# Designing a minibinder for a GUN4 domain

Target, a GUN4 domain-containing protein from Cyanophyceae: MFQNLETLLKAGKWRNADLETWNLMLKLTKREQEGWLRLEDVKNFPRQELRKMDQLWVKYSNGKFGFSVQKQIWLELGGKLDGEYDWNTFTKLGDRVGWRKNGDWLSYNSYTFSTNALSGHLPADRMVGSDYSFLFSRL

Starting binder, 78 residues: VSRVTREGAADFRRFLFQAAEDPGETRNRLDKLREGRLDDPAAIAELEEQAREFLRRVMPGAEDLDEKARRLIELLRQ

Backbone model:
């Protein structure tokens, strides 16, 4: 399941690796047809598979990218893992990882798909803000 | 049948972000809506059409889609 993701990460194909990560998240929750995750799909996300995707991102980015890097930053900013919406902490996360600049959330084509990006920049922002506390709790 | 709920509005946000070609622009638009700063009638009309499309998928056969779409948009302001 993860061999294509690993190949893309090893080759430094960061944009394609990000798109494959989202595709895998849809596959792992059986939401390929719908193209979006429900709250219950995030809350029940398969832990081992989430950790495997993260391990590959961390490994081939030399610790720069991955859900665990984002989780660490979230916790450092005072983020909780309780599922409560915390817009202020989420916008600080966005600023810190480069999803947000000058008070605006970046378009996907404005992301930096290289290791010159800020730490935690990838995988890209795909979740509503409260979902990150649920997703991070699955790591 | 089913009525529009806060949980349904949260899933509408997921639909918007995750099915959108540009999640960042979607988030910017929703921030403006929440802050009372979304003044562009075309942007509001686009959100209403997206709300109707979402409702057609999650409430097939529902009546009063325009009213339900407006209610979804109102819940996004909260």

The site consists mostly of target loops. Binder helices 1 and 3 meet the stretch around target Trp36, helix 2 meets target Trp105, and helices 1 and 2 both reach target Asp125 to Val128. All structures and outcomes here are computed predictions, with no affinity measurements behind them.

Each design makes replacements in the baseline, the best binder so far, and is compared with it.

## Around target Trp36 and Arg126

Problem: Alanine 10, without steady target contact, and arginine 57, which grazes target Glu34, both change to glutamate. What follows?

Solution: The pair is predicted to be beneficial and enters the baseline. Glu57 hydrogen-bonds to target Trp36, while Glu10 finds no steady partner. Carboxylates suit an indole NH, so the new bond may help, though neither replacement is tested alone.

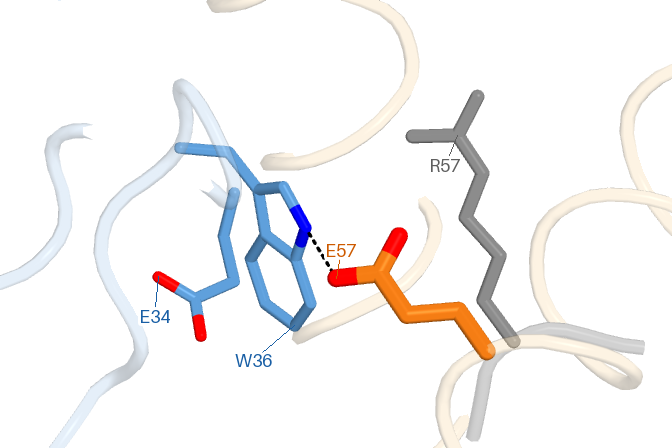
Arginine 57 to glutamate beside target Glu34 and Trp36, with the old side chain gray, the new orange and target residues blue. These views use one predicted model apiece and draw its polar contacts as dashes; some don't hold up in repeat predictions, and the text doesn't count them.

Problem: Gln18 lies against target Trp22 and Trp36 and hydrogen-bonds to the backbone of target Leu37 and Arg126; Val58 also meets Trp36. What about glutamine 18 to alanine with valine 58 to arginine?

Solution: This design is predicted to be severely damaging. Ala18 retains only Trp36, Arg58 hardly reaches that ring, and Glu57 loses its bond. Either replacement could be responsible.

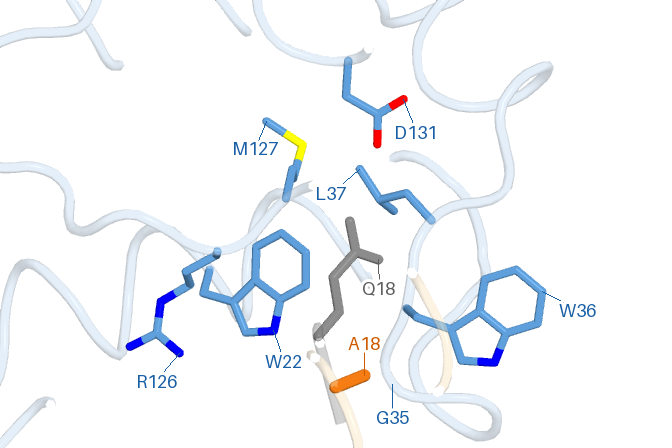
Glutamine 18 to alanine among target Trp22, Trp36, Leu37 and Arg126.

Problem: Phe17 covers target Asp125 through Val128, while Gln18 bridges the two target loops. How does phenylalanine 17 to methionine fare with glutamine 18 to isoleucine?

Solution: The prediction is strongly deleterious. Met17 only brushes target Arg126. Ile18 rests against target Gly35 and Trp36, but its hydrocarbon side chain cannot replace the amide's hydrogen bonds, a likely part of the cost.

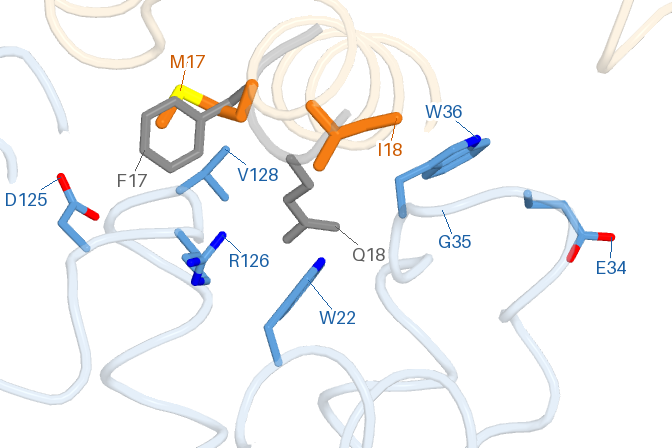
Glutamine 18 to isoleucine and phenylalanine 17 to methionine near target Trp36, Arg126 and Val128.

Problem: Ala19 just reaches target Gly35. What does alanine 19 to arginine do?

Solution: Predicted to be advantageous, Arg19 joins the baseline. It lies along target Gly35 and Trp36, and its long side chain probably helps by covering surface that a methyl group cannot.

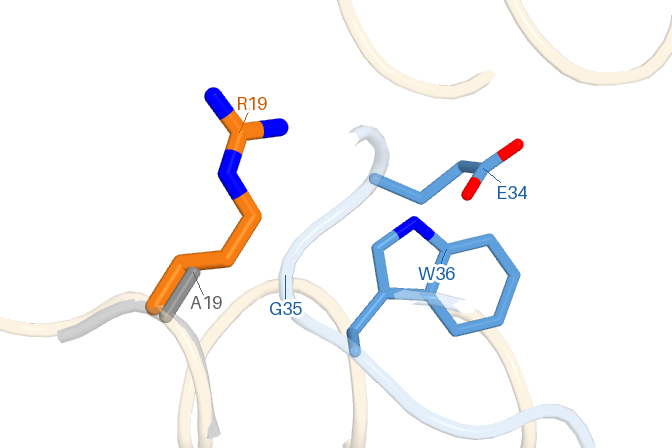
Alanine 19 to arginine beside target Glu34, Gly35 and Trp36.

Problem: Gln18 still contacts both target tryptophans, Trp22 and Trp36, and bonds to both loops. What happens with glutamine 18 to alanine alone?

Solution: On its own, the replacement is predicted to be highly deleterious. The backbone bonds and Trp22 contact vanish, and binder Phe17 and Arg19 also lose contacts. Glutamine appears to anchor this region, and its removal could suffice to explain both earlier setbacks.

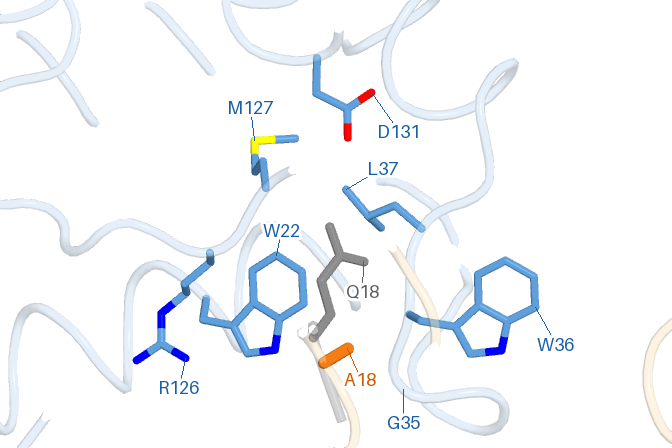
Glutamine 18 to alanine, with target Trp22, Trp36, Leu37 and Arg126.

Problem: Phe17 now touches target Asp125, Arg126 and Met127, and Pro23 skims target Tyr108. What comes of phenylalanine 17 to isoleucine with proline 23 to serine?

Solution: The combination is predicted to be beneficial, and both replacements carry forward. Ile17 only grazes target Arg126 and Val128, and Ser23 has no steady contact. Binder Asp31 gains target Trp87, while binder Arg27 loses target Phe90. These contacts do not explain the improvement.

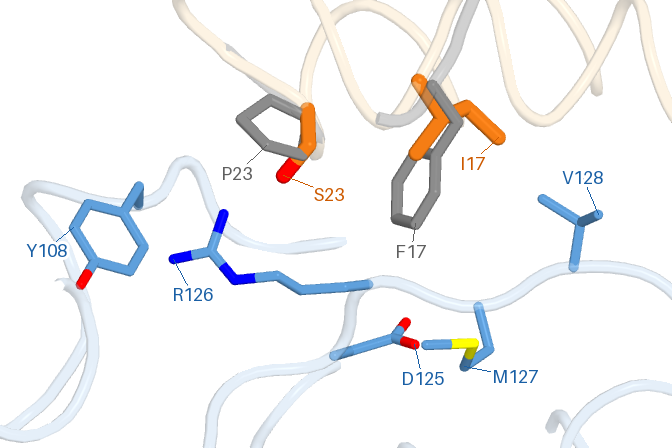
Phenylalanine 17 to isoleucine and proline 23 to serine near target Tyr108, Arg126 and Val128.

## The target's Leu39 and Trp105 regions

Problem: Asp11 contacts target Trp36 and Arg38 and hydrogen-bonds to the backbone of target Leu39; Asp22 rests against target Ser107. What about aspartate 11 to methionine with aspartate 22 to leucine?

Solution: A strongly damaging result is predicted. Met11 keeps only Trp36, and Leu22 meets target Tyr108 and Arg126 instead of Ser107. Losing a backbone bond and a negative charge beside Arg38 plausibly contributes.

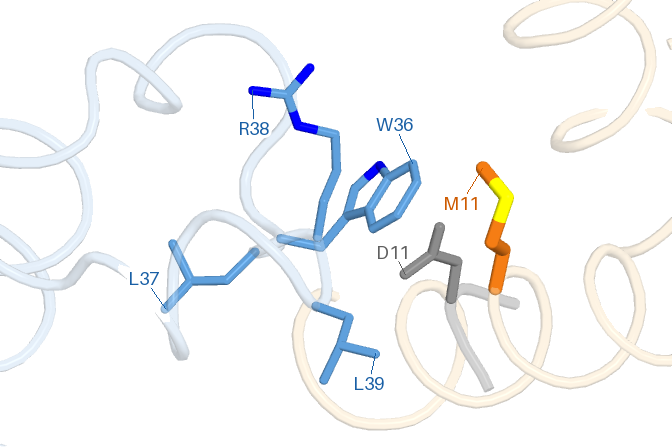
Aspartate 11 to methionine beside target Trp36, Arg38 and Leu39.

Problem: Arg19 covers target Gly35 and Trp36, while Asp31 touches target Trp87 and hydrogen-bonds to target Trp105. How do arginine 19 to isoleucine and aspartate 31 to phenylalanine fare?

Solution: Together they are predicted to be neutral, so the baseline stays. Ile19 keeps Trp36, and Phe31 nestles among target Trp87, Phe90, Thr91 and Trp105. Aromatic packing may offset the lost bond and Gly35 contact, but the effects cannot be separated.

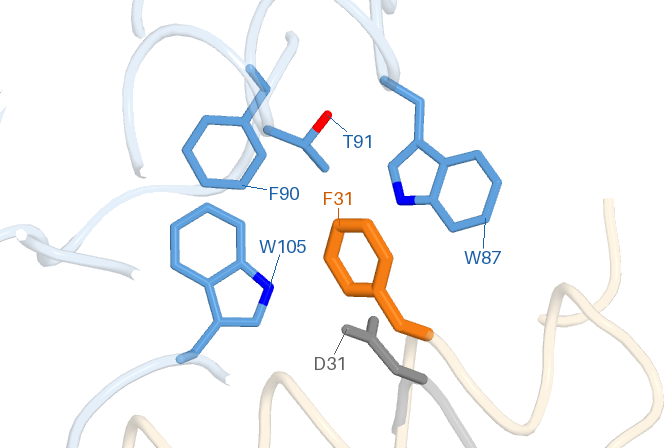
Aspartate 31 to phenylalanine among target Trp87, Phe90, Thr91 and Trp105.

Problem: Asp11 bonds to target Leu39, and Asp31 to target Trp105. What follows from aspartate 11 to leucine with aspartate 31 to asparagine?

Solution: These replacements are predicted to be very deleterious. Leu11 scarcely meets target Trp36, and Asn31 scarcely meets Trp105. Both aspartates' hydrogen bonds disappear, apparently with too little packing to compensate.

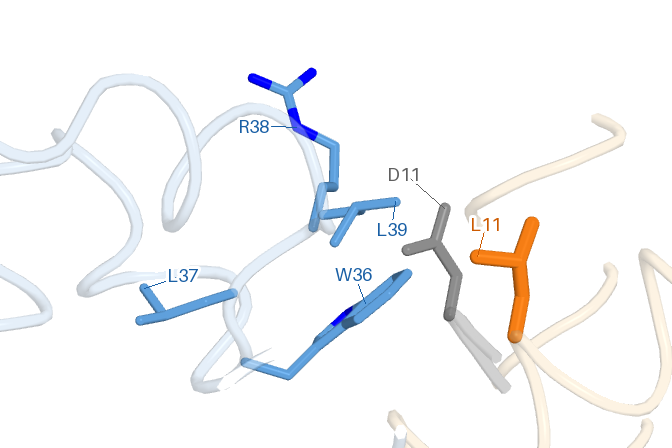
Aspartate 11 to leucine near target Trp36, Arg38 and Leu39.

Problem: Asn28 contacts target Asp104 and Trp105 and, like Asp11 at target Leu39, bonds to backbone, here that of Trp105. What about aspartate 11 to glutamate with asparagine 28 to serine?

Solution: The pair is predicted to be severely damaging. No reliable binding arrangement emerges, so new contacts cannot be assigned. Both positions stay polar, hinting that side-chain length matters at one or both.

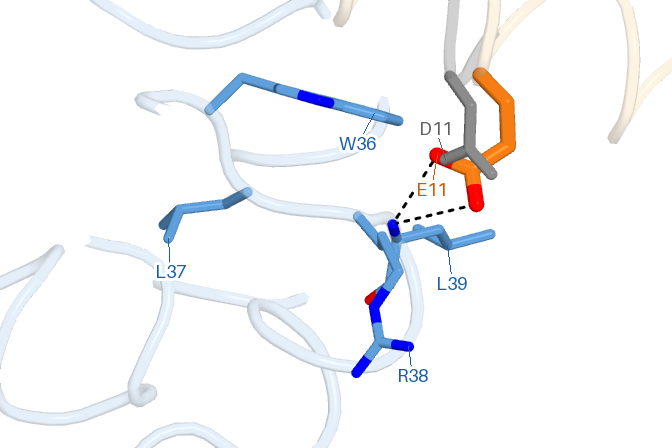
Aspartate 11 to glutamate, with target Trp36, Arg38 and Leu39.

Problem: Glu10 now brushes target Val128, and Asn28 holds the target Trp105 backbone. How does glutamate 10 to aspartate fare with asparagine 28 to tyrosine?

Solution: This design is predicted to be deleterious. Asp10 grazes target Ser130, while Tyr28 loses the hydrogen bond and only skims target Asp104 and Trp105. The ring probably fits poorly where a small amide sat, though Asp10 may contribute.

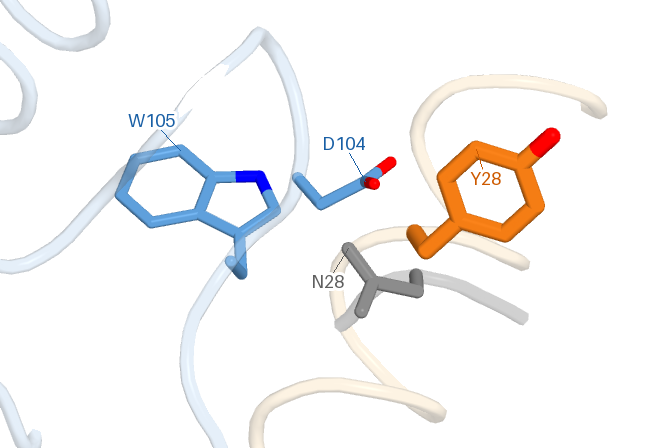
Asparagine 28 to tyrosine beside target Asp104 and Trp105.

Problem: Asn28 bonds to target Trp105, and Arg34 leans against target Trp87. What results from asparagine 28 to glutamine with arginine 34 to tryptophan?

Solution: The predicted effect is highly damaging, and the binder's placement becomes uncertain. The longer amide may miss its partner, or the indole may crowd Trp87; neither idea can be checked here.

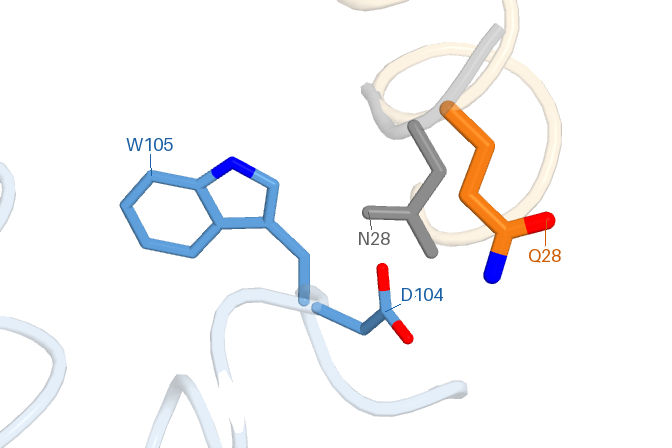
Asparagine 28 to glutamine, overlaid on the baseline's pose beside target Asp104 and Trp105.

Problem: Asp11 and Phe54 both touch target Trp36, with Asp11 also engaging target Arg38 and Leu39. What about aspartate 11 to phenylalanine with phenylalanine 54 to tryptophan?

Solution: Strongly deleterious is the prediction. Phe11 retains only Trp36, Trp54 hardly touches it, and binder Glu57 loses its bond to it. The larger rings seem to disrupt polar contacts without improving the packing.

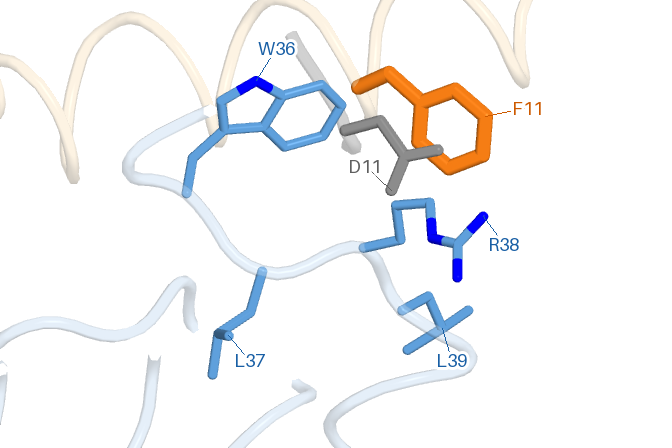
Aspartate 11 to phenylalanine near target Trp36, Arg38 and Leu39.

## Beside target Ser107 and Asp131

Problem: Asp22, in the loop after helix 1, touches target Ser107. What does aspartate 22 to leucine do alone?

Solution: It is predicted to be damaging. Leu22 contacts target Tyr108, Asp125 and Arg126 and forms a backbone-to-backbone hydrogen bond with Tyr108, so added contacts need not help. Aspartate may better support the binder's loop. The penalty is milder than with Met11 included, suggesting that Met11 carries its own cost.

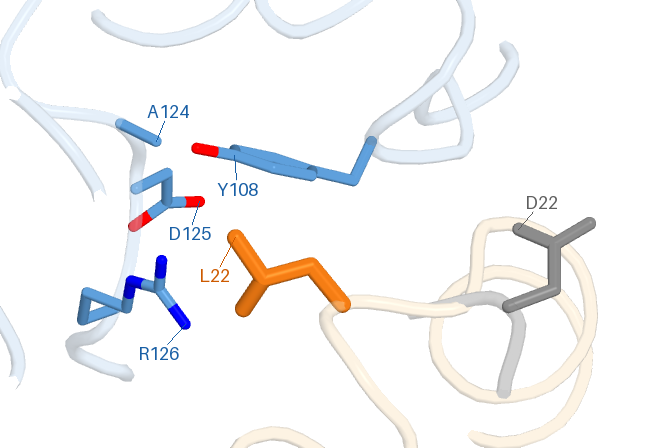
Aspartate 22 to leucine near target Tyr108, Asp125 and Arg126, with the old binder overlaid on the new pose.

Problem: With Asp22 against target Ser107 in the baseline, how does aspartate 22 to glutamate fare?

Solution: Although the charge is preserved, the replacement is predicted to be severely deleterious. Glu22 has no steady partner, and the binder shifts, separating its Glu7 from target Leu39 and its Arg19 and Val58 from target Trp36. Aspartate's shorter reach seems important.

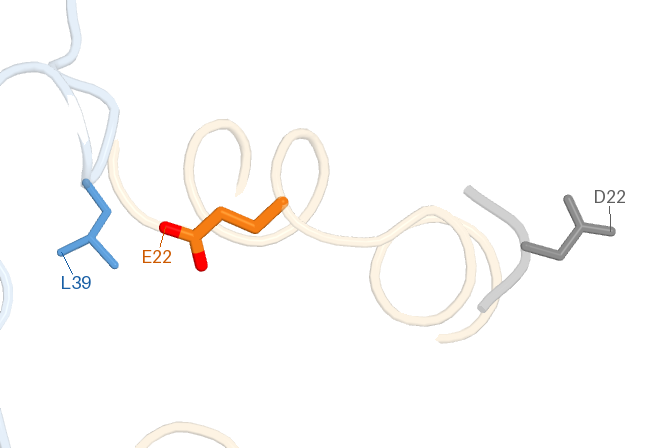
Aspartate 22 to glutamate, with target Leu39 drawn and the old binder overlaid on the new pose.

Problem: Arg13 touches target Val128. Arg14 spans target Leu37, Arg38, Leu39 and Val128 and forms a salt bridge with target Asp131. What about arginine 13 to isoleucine with arginine 14 to histidine?

Solution: A very damaging outcome is predicted, with no dependable model of the complex. Histidine is shorter and usually uncharged, so loss of the salt bridge is a plausible cause, though Ile13 may share responsibility.

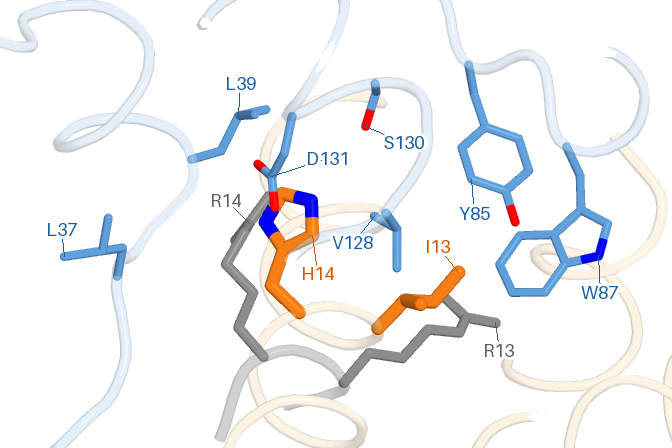
Arginine 14 to histidine and arginine 13 to isoleucine near target Leu39, Val128 and Asp131.

## The whole interface

The best design overall: VSRVTREGAEDFRRFLIQRAEDSGETRNRLDKLREGRLDDPAAIAELEEQAREFLREVMPGAEDLDEKARRLIELLRQ

It carries Glu10, Ile17, Arg19, Ser23 and Glu57. It is predicted to be far better than the starting binder, and its interface is modelled with confidence.

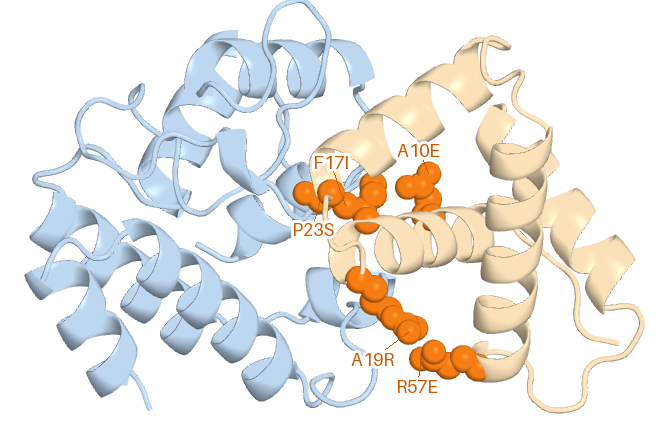
The final complex, with the target pale blue, the binder pale orange and side chains that differ from the start as orange spheres.

The predictions favor a binder that hydrogen-bonds to the target's loop backbones while surrounding target Trp36. The clearest evidence supports glutamine at binder position 18 bridging the loops, short aspartate at 22, and arginine at 19 along Trp36.

Paired replacements also favor keeping the binder's Asp11 at target Leu39, Asn28 at target Trp105 and Arg14 at target Asp131. Binder Phe15, Phe54 and Val58 supply nonpolar contact with Trp36, and Glu57 adds a hydrogen bond. Binder Arg27 forms a salt bridge with target Asp125 but is untested. Position 17 need not be aromatic, whereas position 31 may accept a ring.

The predictions argue against trading the backbone-binding side chains for hydrophobic ones, and against assuming that a longer side chain with the same chemistry will fit.